# Mutating a nanobody against a retrotransposon gag domain protein

The target is the retrotransposon gag domain-containing protein from Austropuccinia psidii MF-1.

Target sequence (possibly one domain of the protein): MDIQNESLSSEKEALKQLPEPSSWPKFSRTGEYDHMELIDYIYGLFIYVPSISDYWITARLNKAFKGHASIWYTKMKQIHGRRNWPWWKSEIIKEDSKGTWI

Starting nanobody, numbered sequentially rather than by an antibody scheme: QVQLVESGGRLVQTGGSLRLSCAASGDTFNIEFMGWFRQAPGKEREFVAAIDADRGKTYYADSVAGRFTISRDNAKNTVALQMNSLKPEDTAIYYCAALEGTENTPIKAYWGQGTQVTVSS

Predicted starting complex, target first:
Amino acid sequence: MDIQNESLSSEKEALKQLPEPSSWPKFSRTGEYDHMELIDYIYGLFIYVPSISDYWITARLNKAFKGHASIWYTKMKQIHGRRNWPWWKSEIIKEDSKGTWI
Amino acid sequence: QVQLVESGGRLVQTGGSLRLSCAASGDTFNIEFMGWFRQAPGKEREFVAAIDADRGKTYYADSVAGRFTISRDNAKNTVALQMNSLKPEDTAIYYCAALEGTENTPIKAYWGQGTQVTVSS
């Protein structure tokens, strides 16, 4: 089985099964939707459709933030560039433990 | 590289129970999730259940919720699927899957070779 060709074809099918990124729940510092729920939601996308590429998800990760968390996200992306989901998970946990999202 | 080996698939009667097991080996330190998918003849592979390697949070497809239970042993490298109240529609090849990744390696899925479960009417 050619993994590269299977991955591209599987990704097209996976996109049909995922919620539109514009509809993803948005995390902010002050809502009931906390950082662990955000992490669980994003992992849920990978779990239900394991053929989806990490890049496809993380390229659209801005759709999962609002308010001060969105400002934090934008700064992190500007400083660090493209990063994969395990990196973003780690940074989200670190930022929450500091009690800030600036 | 992660290798996954499923075991426990067999023929059972409707209403019966069966326990599947999946062992992961190789570079297993970075497994984030493990789970089960299934594929019936002529159908697409579908999600069954998954468990978070760190926190133990579980996920189930609607079609199996309340009947199947996924669990993980203390080593984090083995997951089991307890299947109760089995129906003929549960007949499928059951595949173990693992999601693996690090801050430097994007999430990637690994698959086992599958184990056959057949539920007779």
């Amino acid at each position: 089985m050619d993994i590269q060709n299977e991955s591209l074809s599987s990704e097209k099918e996976a996109l049909k099964q995922l919620p539109e990124p514009s509809s993803w729940p948005k995390f902010s510092r002050t809502g009931e939707y906390d950082h662990m729920e955000l992490i669980d939601y994003i992992y849920g996308l990978f779990i239900y459709v394991p053929s989806i590429s990490d890049y496809w998800i993380t390229a659209r990760l801005n759709k999962a933030f609002k308010g001060h968390a969105s400002i934090w996200y934008t700064k992190m992306k500007q400083i660090h560039g493209r990063r994969n989901w395990p990196w973003w998970k780690s940074e989200i946990i670190k930022e929450d433990s500091k009690g800030t999202w600036i | 590289q992660v290798q996954l080996v499923e075991s426990g698939g067999r023929l059972v009667q409707t209403g019966g129970s069966l326990r599947l097991s999946c062992a992961a080996s190789g570079d297993t330190f970075n497994i984030e999730f493990m789970g089960w998918f299934r594929q019936a003849p002529g159908k697409e592979r579908e999600f069954v259940a998954a468990i978070d390697a760190d926190r133990g949070k579980t996920y189930y497809a609607d079609s199996v919720a309340g009947r199947f239970t996924i669990s993980r042993d203390n080593a984090k490298n083995t997951v089991a699927l307890q299947m109760n109240s089995l129906k003929p529609e549960d007949t499928a090849i059951y595949y173990c899957a693992a999601l693996e990744g690090t801050e430097n390696t994007p999430i990637k899925a690994y698959w086992g070779q599958g184990t056959q479960v057949t539920v007779s009417s």

Every structure and every effect on binding described here comes from computation, not from an experiment.

## Trial 1: Isoleucine in place of Phe33, aspartate in place of Asn104

The binder's Phe33, in CDR1, rests against the target's Tyr43 and Ile47, while Asn104, in CDR3, only grazes the target's Asn84. Changing them to isoleucine and aspartate is expected to enhance affinity, and the variant becomes the running best.

Both new residues keep the old partners. The smaller, branched isoleucine may fit this hydrophobic helix surface better, but the contacts do not reveal which mutation helps.

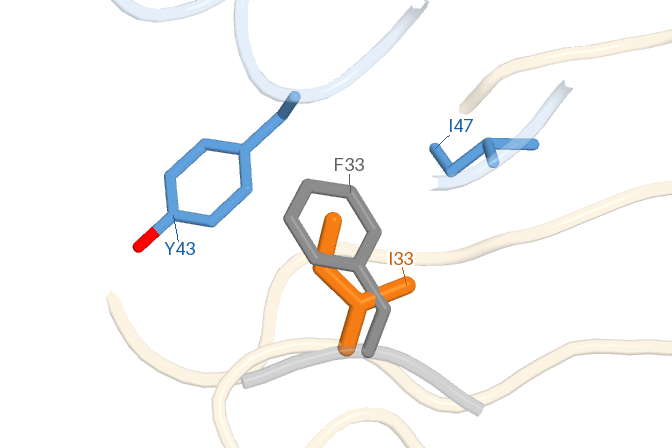
Isoleucine (orange) in place of the binder's Phe33 (gray), with the target's Tyr43 and Ile47 in blue. Throughout, dashed lines are the polar contacts of just the one model drawn; the discussion ignores those that don't recur across predictions.

## Trial 2: Aspartate in place of Tyr59, asparagine in place of Asp104

Tyr59, in CDR2, lies against the target's Ile47 and becomes aspartate. Binder position 104, skimming the target's Asn84, returns to asparagine. This pair comes out far behind in the prediction.

The variant cannot be placed reliably on the target. Since the starting design accommodates Asn104, suspicion falls on Asp59, which removes an aromatic ring and brings negative charge toward the target's Asp40.

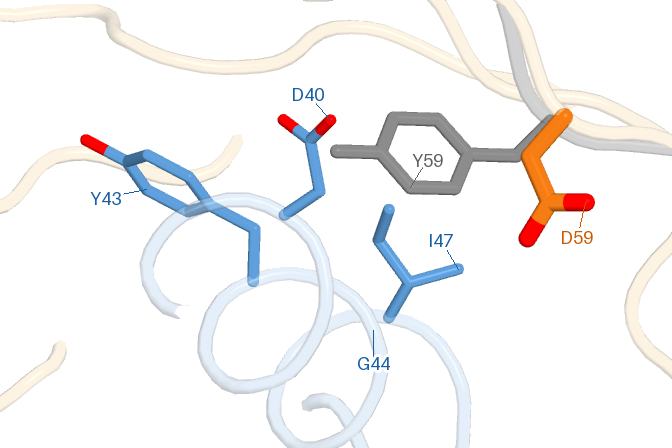
Aspartate in place of Tyr59, overlaid on the earlier design's pose beside the target's Asp40, Gly44 and Ile47.

## Trial 3: Lysine in place of Arg55, serine in place of Asp104

Arg55, in CDR2, touches the target's Met36 and forms a salt bridge with its Asp40. Lysine goes here, and serine replaces the binder's peripheral Asp104. Together they are expected to reduce affinity.

Lys55 still reaches Met36 but loses the salt bridge, while Ser104 stays marginal. Positive charge alone may be insufficient: arginine's longer reach and broad guanidinium group probably suit the carboxylate better.

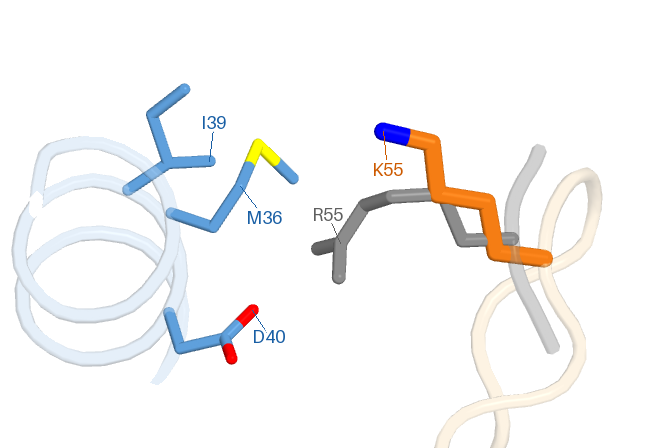
Lysine in place of Arg55, near the target's Met36, Ile39 and Asp40.

## Trial 4: Leucine in place of Lys57, lysine in place of Tyr59

Within CDR2, leucine replaces the lysine leaning on the target's Asp40, and lysine replaces the tyrosine on its Ile47. Predicted affinity falls sharply.

No dependable model of the complex emerges. Plausibly the pair both withdraws a positive charge from beside an acidic residue and strips the ring from a hydrophobic contact, though the two costs cannot be separated.

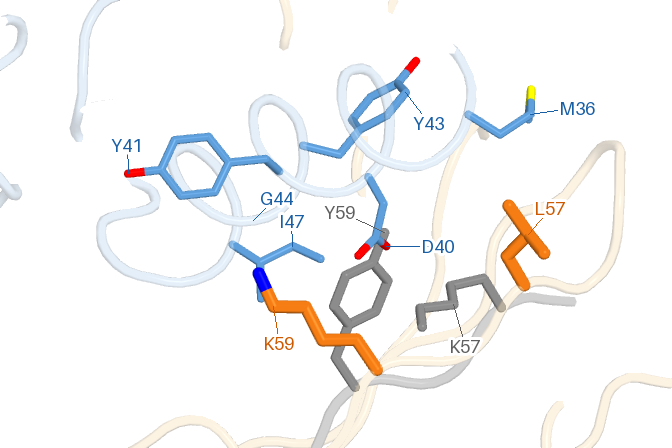
Leucine in place of Lys57 and lysine in place of Tyr59, with the target's Asp40, Gly44 and Ile47.

## Trial 5: Tyrosine in place of Ala50, glycine in place of Leu99

Ala50, in CDR2, sits against the target's Ile47, and Leu99, in CDR3, meets its Phe46 and Ile47. With tyrosine and glycine in their places, the design lands far behind in the prediction.

Its binding geometry is uncertain. Tyrosine may overfill a space suited to a methyl group, while glycine removes a hydrophobic side chain and could loosen the loop.

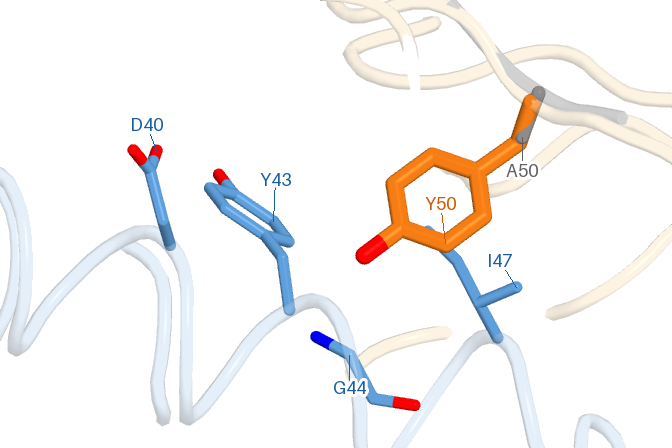
Tyrosine in place of Ala50, superimposed on the earlier design's pose near the target's Tyr43, Gly44 and Ile47.

## Trial 6: Alanine in place of both Glu32 and Glu100

Glu32, in CDR1, lies against the target's Tyr43, hydrogen-bonds to it and forms a salt bridge with the target's Lys89. Glu100, in CDR3, has no lasting partner. The double alanine variant comes out ahead in the prediction and is the new running best.

Ala32 retains only the nonpolar contact with Tyr43, and Ala100 gains nothing, so the contacts do not explain the improvement. Perhaps removing water from a partly buried glutamate costs more than its polar bonds repay.

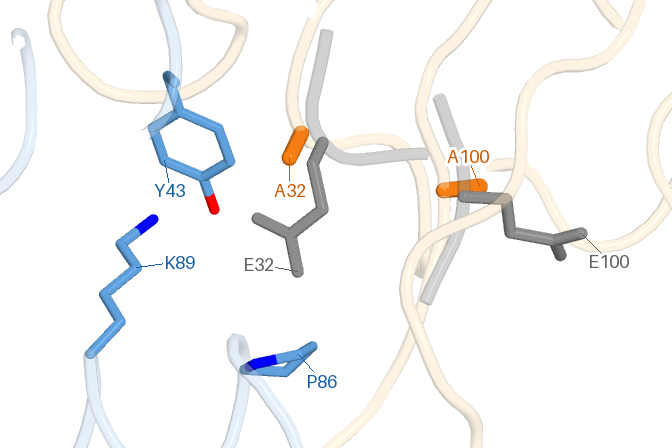
Alanine in place of Glu32 and Glu100, with the target's Tyr43, Pro86 and Lys89.

## Trial 7: Threonine in place of Ile33, serine in place of Leu99

Between them, the binder's Ile33 and Leu99 cover the target's Tyr43, Phe46 and Ile47. Substituting threonine and serine is expected to reduce affinity greatly.

The modelled complex is too uncertain to give contacts. Both replacements are smaller and carry hydroxyl groups, so they probably shield this hydrophobic patch from water poorly.

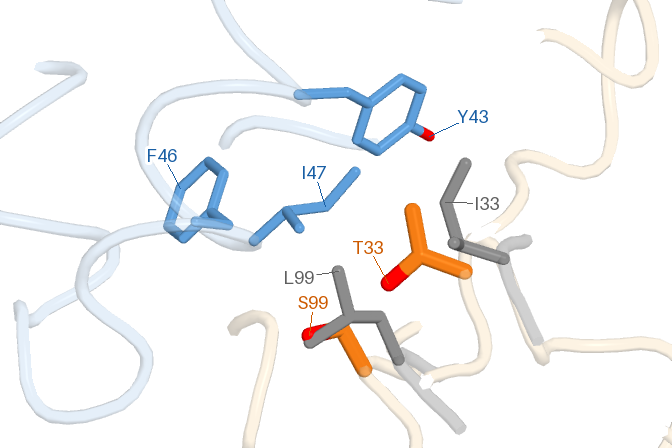
Threonine in place of Ile33 and serine in place of Leu99, beside the target's Tyr43, Phe46 and Ile47.

## Trial 8: Proline in place of Ile107, tryptophan in place of Ala109

In CDR3, Ile107 touches the target's Phe46, Trp85 and Pro86 and makes a backbone hydrogen bond to its Asp54. Nearby Ala109 scarcely reaches the target's Pro50. Proline and tryptophan here are expected to enhance affinity, and both join the running best.

Trp109 spreads across the target's Phe46, Ile47 and Pro50 and hydrogen-bonds to the Phe46 backbone. Pro107 loses its predecessor's hydrogen bond, having no amide hydrogen, but contacts the target's Phe46, Asp54 and Pro86. The binder's Leu99 also gains contact with the target's Tyr43. Extra hydrophobic burial under the indole is a plausible reason, although neither mutation is tested alone.

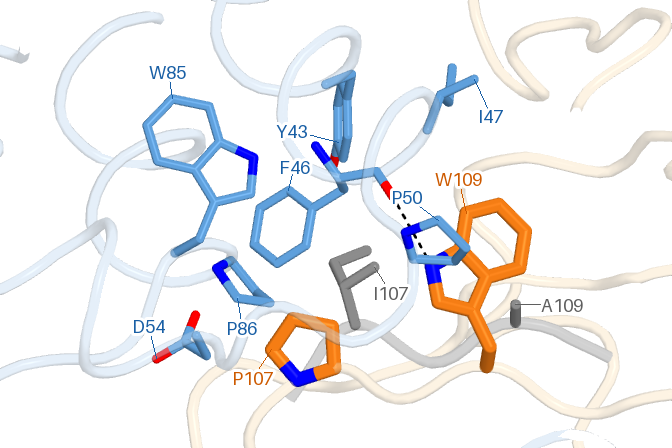
Proline in place of Ile107 and tryptophan in place of Ala109, with the target's Phe46, Ile47, Pro50, Asp54 and Pro86.

## Trial 9: Valine in place of Ala32, leucine in place of Pro106

The binder's Ala32 touches the target's Tyr43, and its Pro106 meets the target's Asp54. Valine and leucine at these positions come out behind in the prediction.

Both contacts persist, and the binder's Glu103 adds one with the target's Ser90, leaving no obvious explanation. Valine may crowd Tyr43, or CDR3 may miss proline's rigidity.

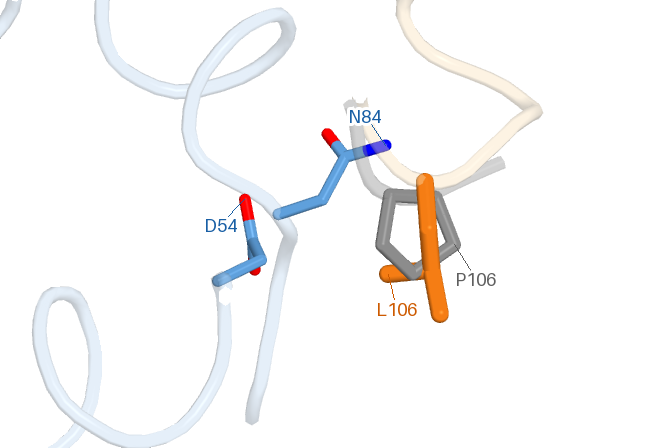
Leucine in place of Pro106, near the target's Asp54 and Asn84.

## Trial 10: Glutamate in place of Asp54, leucine in place of Pro107

The binder's own Asp54, in CDR2, forms a salt bridge with the target's Lys89 and is lengthened to glutamate. Pro107, against the target's Phe46, Asp54 and Pro86, becomes leucine. Predicted affinity is about the same, so the running best stands.

Glu54 preserves the bridge. Leu107 restores the backbone hydrogen bond to the target's Asp54 and also reaches its Tyr43 and Trp85. Added contacts need not bring a gain, perhaps because a more flexible loop offsets them.

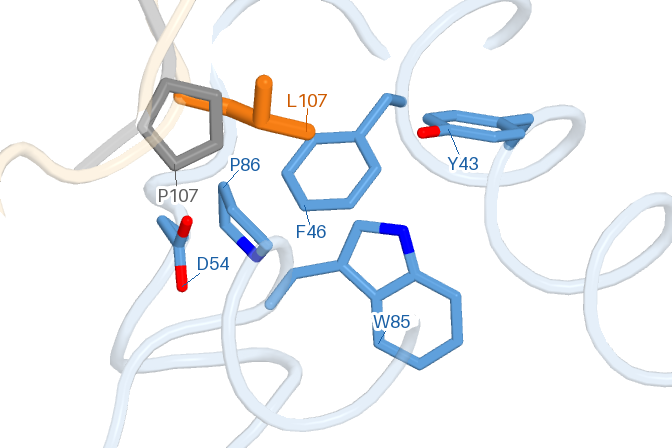
Leucine in place of Pro107, among the target's Tyr43, Phe46, Asp54, Trp85 and Pro86.

## Trial 11: Glutamate in place of Asp52, glutamine in place of Leu99

Asp52, in CDR2, sits near the target's similarly charged Asp40, while the binder's Leu99 contacts the target's Tyr43 and Phe46. The change to glutamate and glutamine is expected to reduce affinity.

Glu52 stays near Asp40 and now touches Tyr43. Gln99 keeps only Phe46, and the binder's Trp109 loses its hydrogen bond. A polar amide probably suits this aromatic surface less well than leucine and may unsettle the tryptophan.

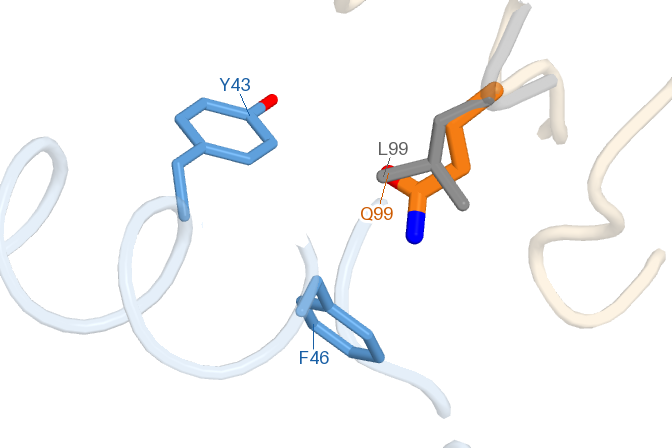
Glutamine in place of Leu99, beside the target's Tyr43 and Phe46.

## Trial 12: Tryptophan in place of Ala32, phenylalanine in place of Ala50

Two binder alanines become aromatic: Ala32, on the target's Tyr43, and Ala50, on its Ile47. The result trails the running best by a wide margin in the prediction.

Trp32 reaches the target's Tyr43, Trp85 and Pro86, and Phe50 still meets Ile47. Elsewhere, however, Leu99 parts from the target's Tyr43, Pro106 leaves the target's Asp54, and Trp109 moves its hydrogen bond from the target's Phe46 backbone to that of Pro50. The added bulk seems to push the interface out of register.

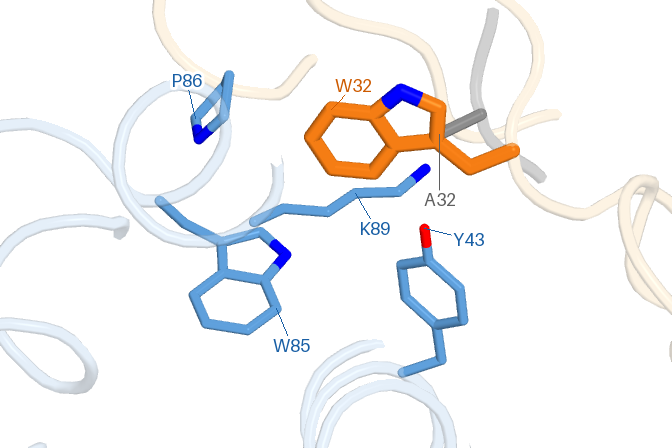
Tryptophan in place of Ala32, with the target's Tyr43, Trp85 and Pro86.

## Trial 13: Glutamate in place of both Asp52 and Asp104

The binder's Asp52, near the target's Asp40, and Asp104, brushing the target's Asn84, each grow by one methylene group. The variant comes out level in the prediction and is not kept.

The like charges remain close and Glu104 stays peripheral, while the binder's Glu103 picks up the target's Pro86. Glu52 appears tolerated, which points toward Gln99 as the likelier problem in trial 11.

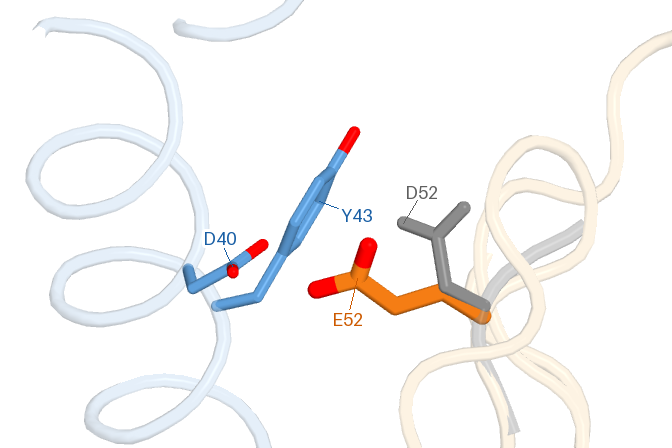
Glutamate in place of Asp52, near the target's Asp40 and Tyr43.

## Trial 14: Threonine in place of Asp104, asparagine in place of Pro107

Threonine replaces the binder's Asp104, at the fringe of the target's Asn84, and asparagine replaces Pro107, against the target's Phe46, Asp54 and Pro86. Little change in affinity is expected, and the running best is retained.

Thr104 remains marginal. Asn107 keeps Phe46 and Pro86 and makes a backbone hydrogen bond to the target's Asp54. As with leucine, that bond may compensate for losing proline's rigidity.

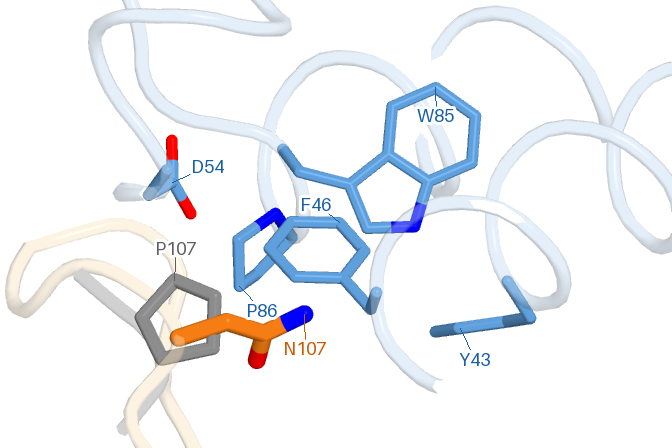
Asparagine in place of Pro107, with the target's Phe46, Asp54 and Pro86.

## Trial 15: Glutamine in place of Arg55, arginine in place of Gly101

Arg55, the binder's link to the target's Met36 and Asp40, becomes glutamine. Gly101, in CDR3, lightly touches the target's Pro86 and becomes arginine. A large drop in affinity is predicted.

There is no trustworthy pose to inspect. Neutral glutamine cannot form the salt bridge, and Arg101 could crowd the interface or repel the target's Lys89. Either might be responsible.

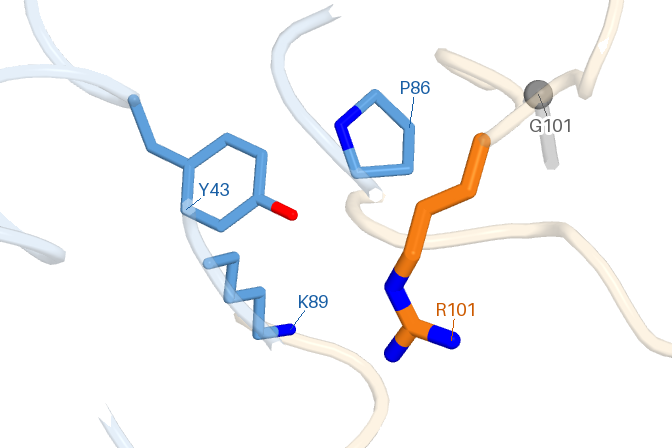
Arginine in place of Gly101, overlaid on the earlier design's pose near the target's Tyr43, Pro86 and Lys89.

## Trial 16: Valine in place of Ala32, phenylalanine in place of Tyr59

In the running best, Ala32 meets the target's Tyr43, while Tyr59 lies over the target's Gly44 and Ile47 and hydrogen-bonds to its Asp40 backbone. Valine and phenylalanine put the design behind in the prediction.

Val32 keeps its partner. Phe59 touches Asp40 and Ile47 but lacks the hydroxyl needed for the hydrogen bond. That loss may matter, although Val32 also appears in trial 9 and could contribute to both declines.

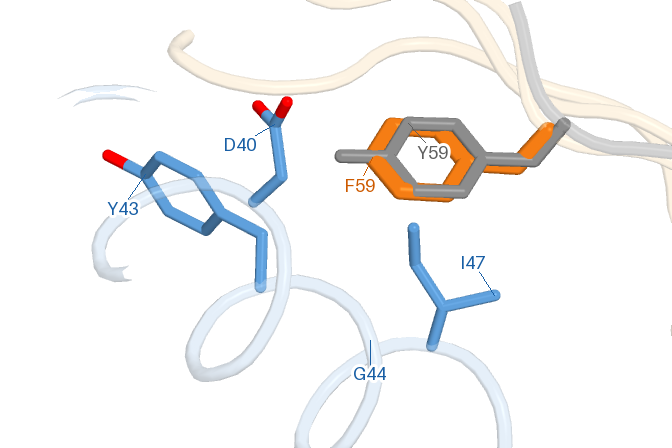
Phenylalanine in place of Tyr59, beside the target's Asp40, Gly44 and Ile47.

## Trial 17: Leucine in place of both Ala50 and Arg55

Leucine replaces two CDR2 residues: Ala50, against the target's Ile47, and Arg55, against its Met36 and Asp40. These mutations are expected to reduce affinity severely.

No convincing bound arrangement is found. Crowding at position 50 and loss of the salt bridge from position 55 would each agree with earlier trials, but their shares are unknown.

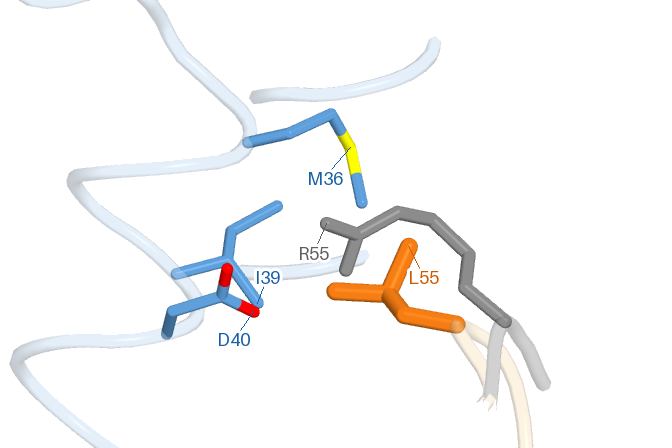
Leucine in place of Arg55, superimposed on the earlier design's pose with the target's Met36, Ile39 and Asp40.

## The resulting design

The overall best is the design from trial 8, which comes out far ahead of the start in the prediction and has a confidently modelled interface. It carries Ile33 and Asp104 from trial 1, Ala32 and Ala100 from trial 6, and Pro107 and Trp109 from trial 8.

Final sequence: QVQLVESGGRLVQTGGSLRLSCAASGDTFNIAIMGWFRQAPGKEREFVAAIDADRGKTYYADSVAGRFTISRDNAKNTVALQMNSLKPEDTAIYYCAALAGTEDTPPKWYWGQGTQVTVSS

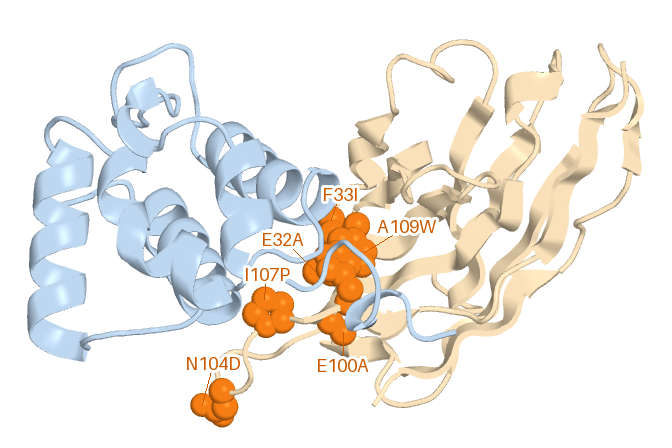
The whole final complex, with the target pale blue, the binder pale orange and the side chains that differ from the start as orange spheres.

## What this target wants from a binder

The predictions favor hydrophobic cover for the target's Tyr43, Phe46, Ile47 and Pro50. The binder supplies it through aliphatic Ile33 and Leu99 and aromatic Trp109, supported by framework residues Phe37, Phe47 and Trp111. Beside these, binder positions 32 and 50 fare best as alanine.

Around that core, the favored binder offers the target's Asp40 a salt bridge from Arg55, a contact from Lys57 and a hydrogen bond to its backbone from Tyr59. An acidic residue at binder position 54 pairs with the target's Lys89, and the CDR3 backbone hydrogen-bonds to the target's Asn84. Binder positions 104 and 107 accept several kinds of side chain.

Because the mutations come in pairs, preferences at single positions remain inferences. With that caution, the predictions favor avoiding bulk at binder positions 32 and 50, small or polar residues at 33 and 99, charge at 59, and the loss of arginine at 55.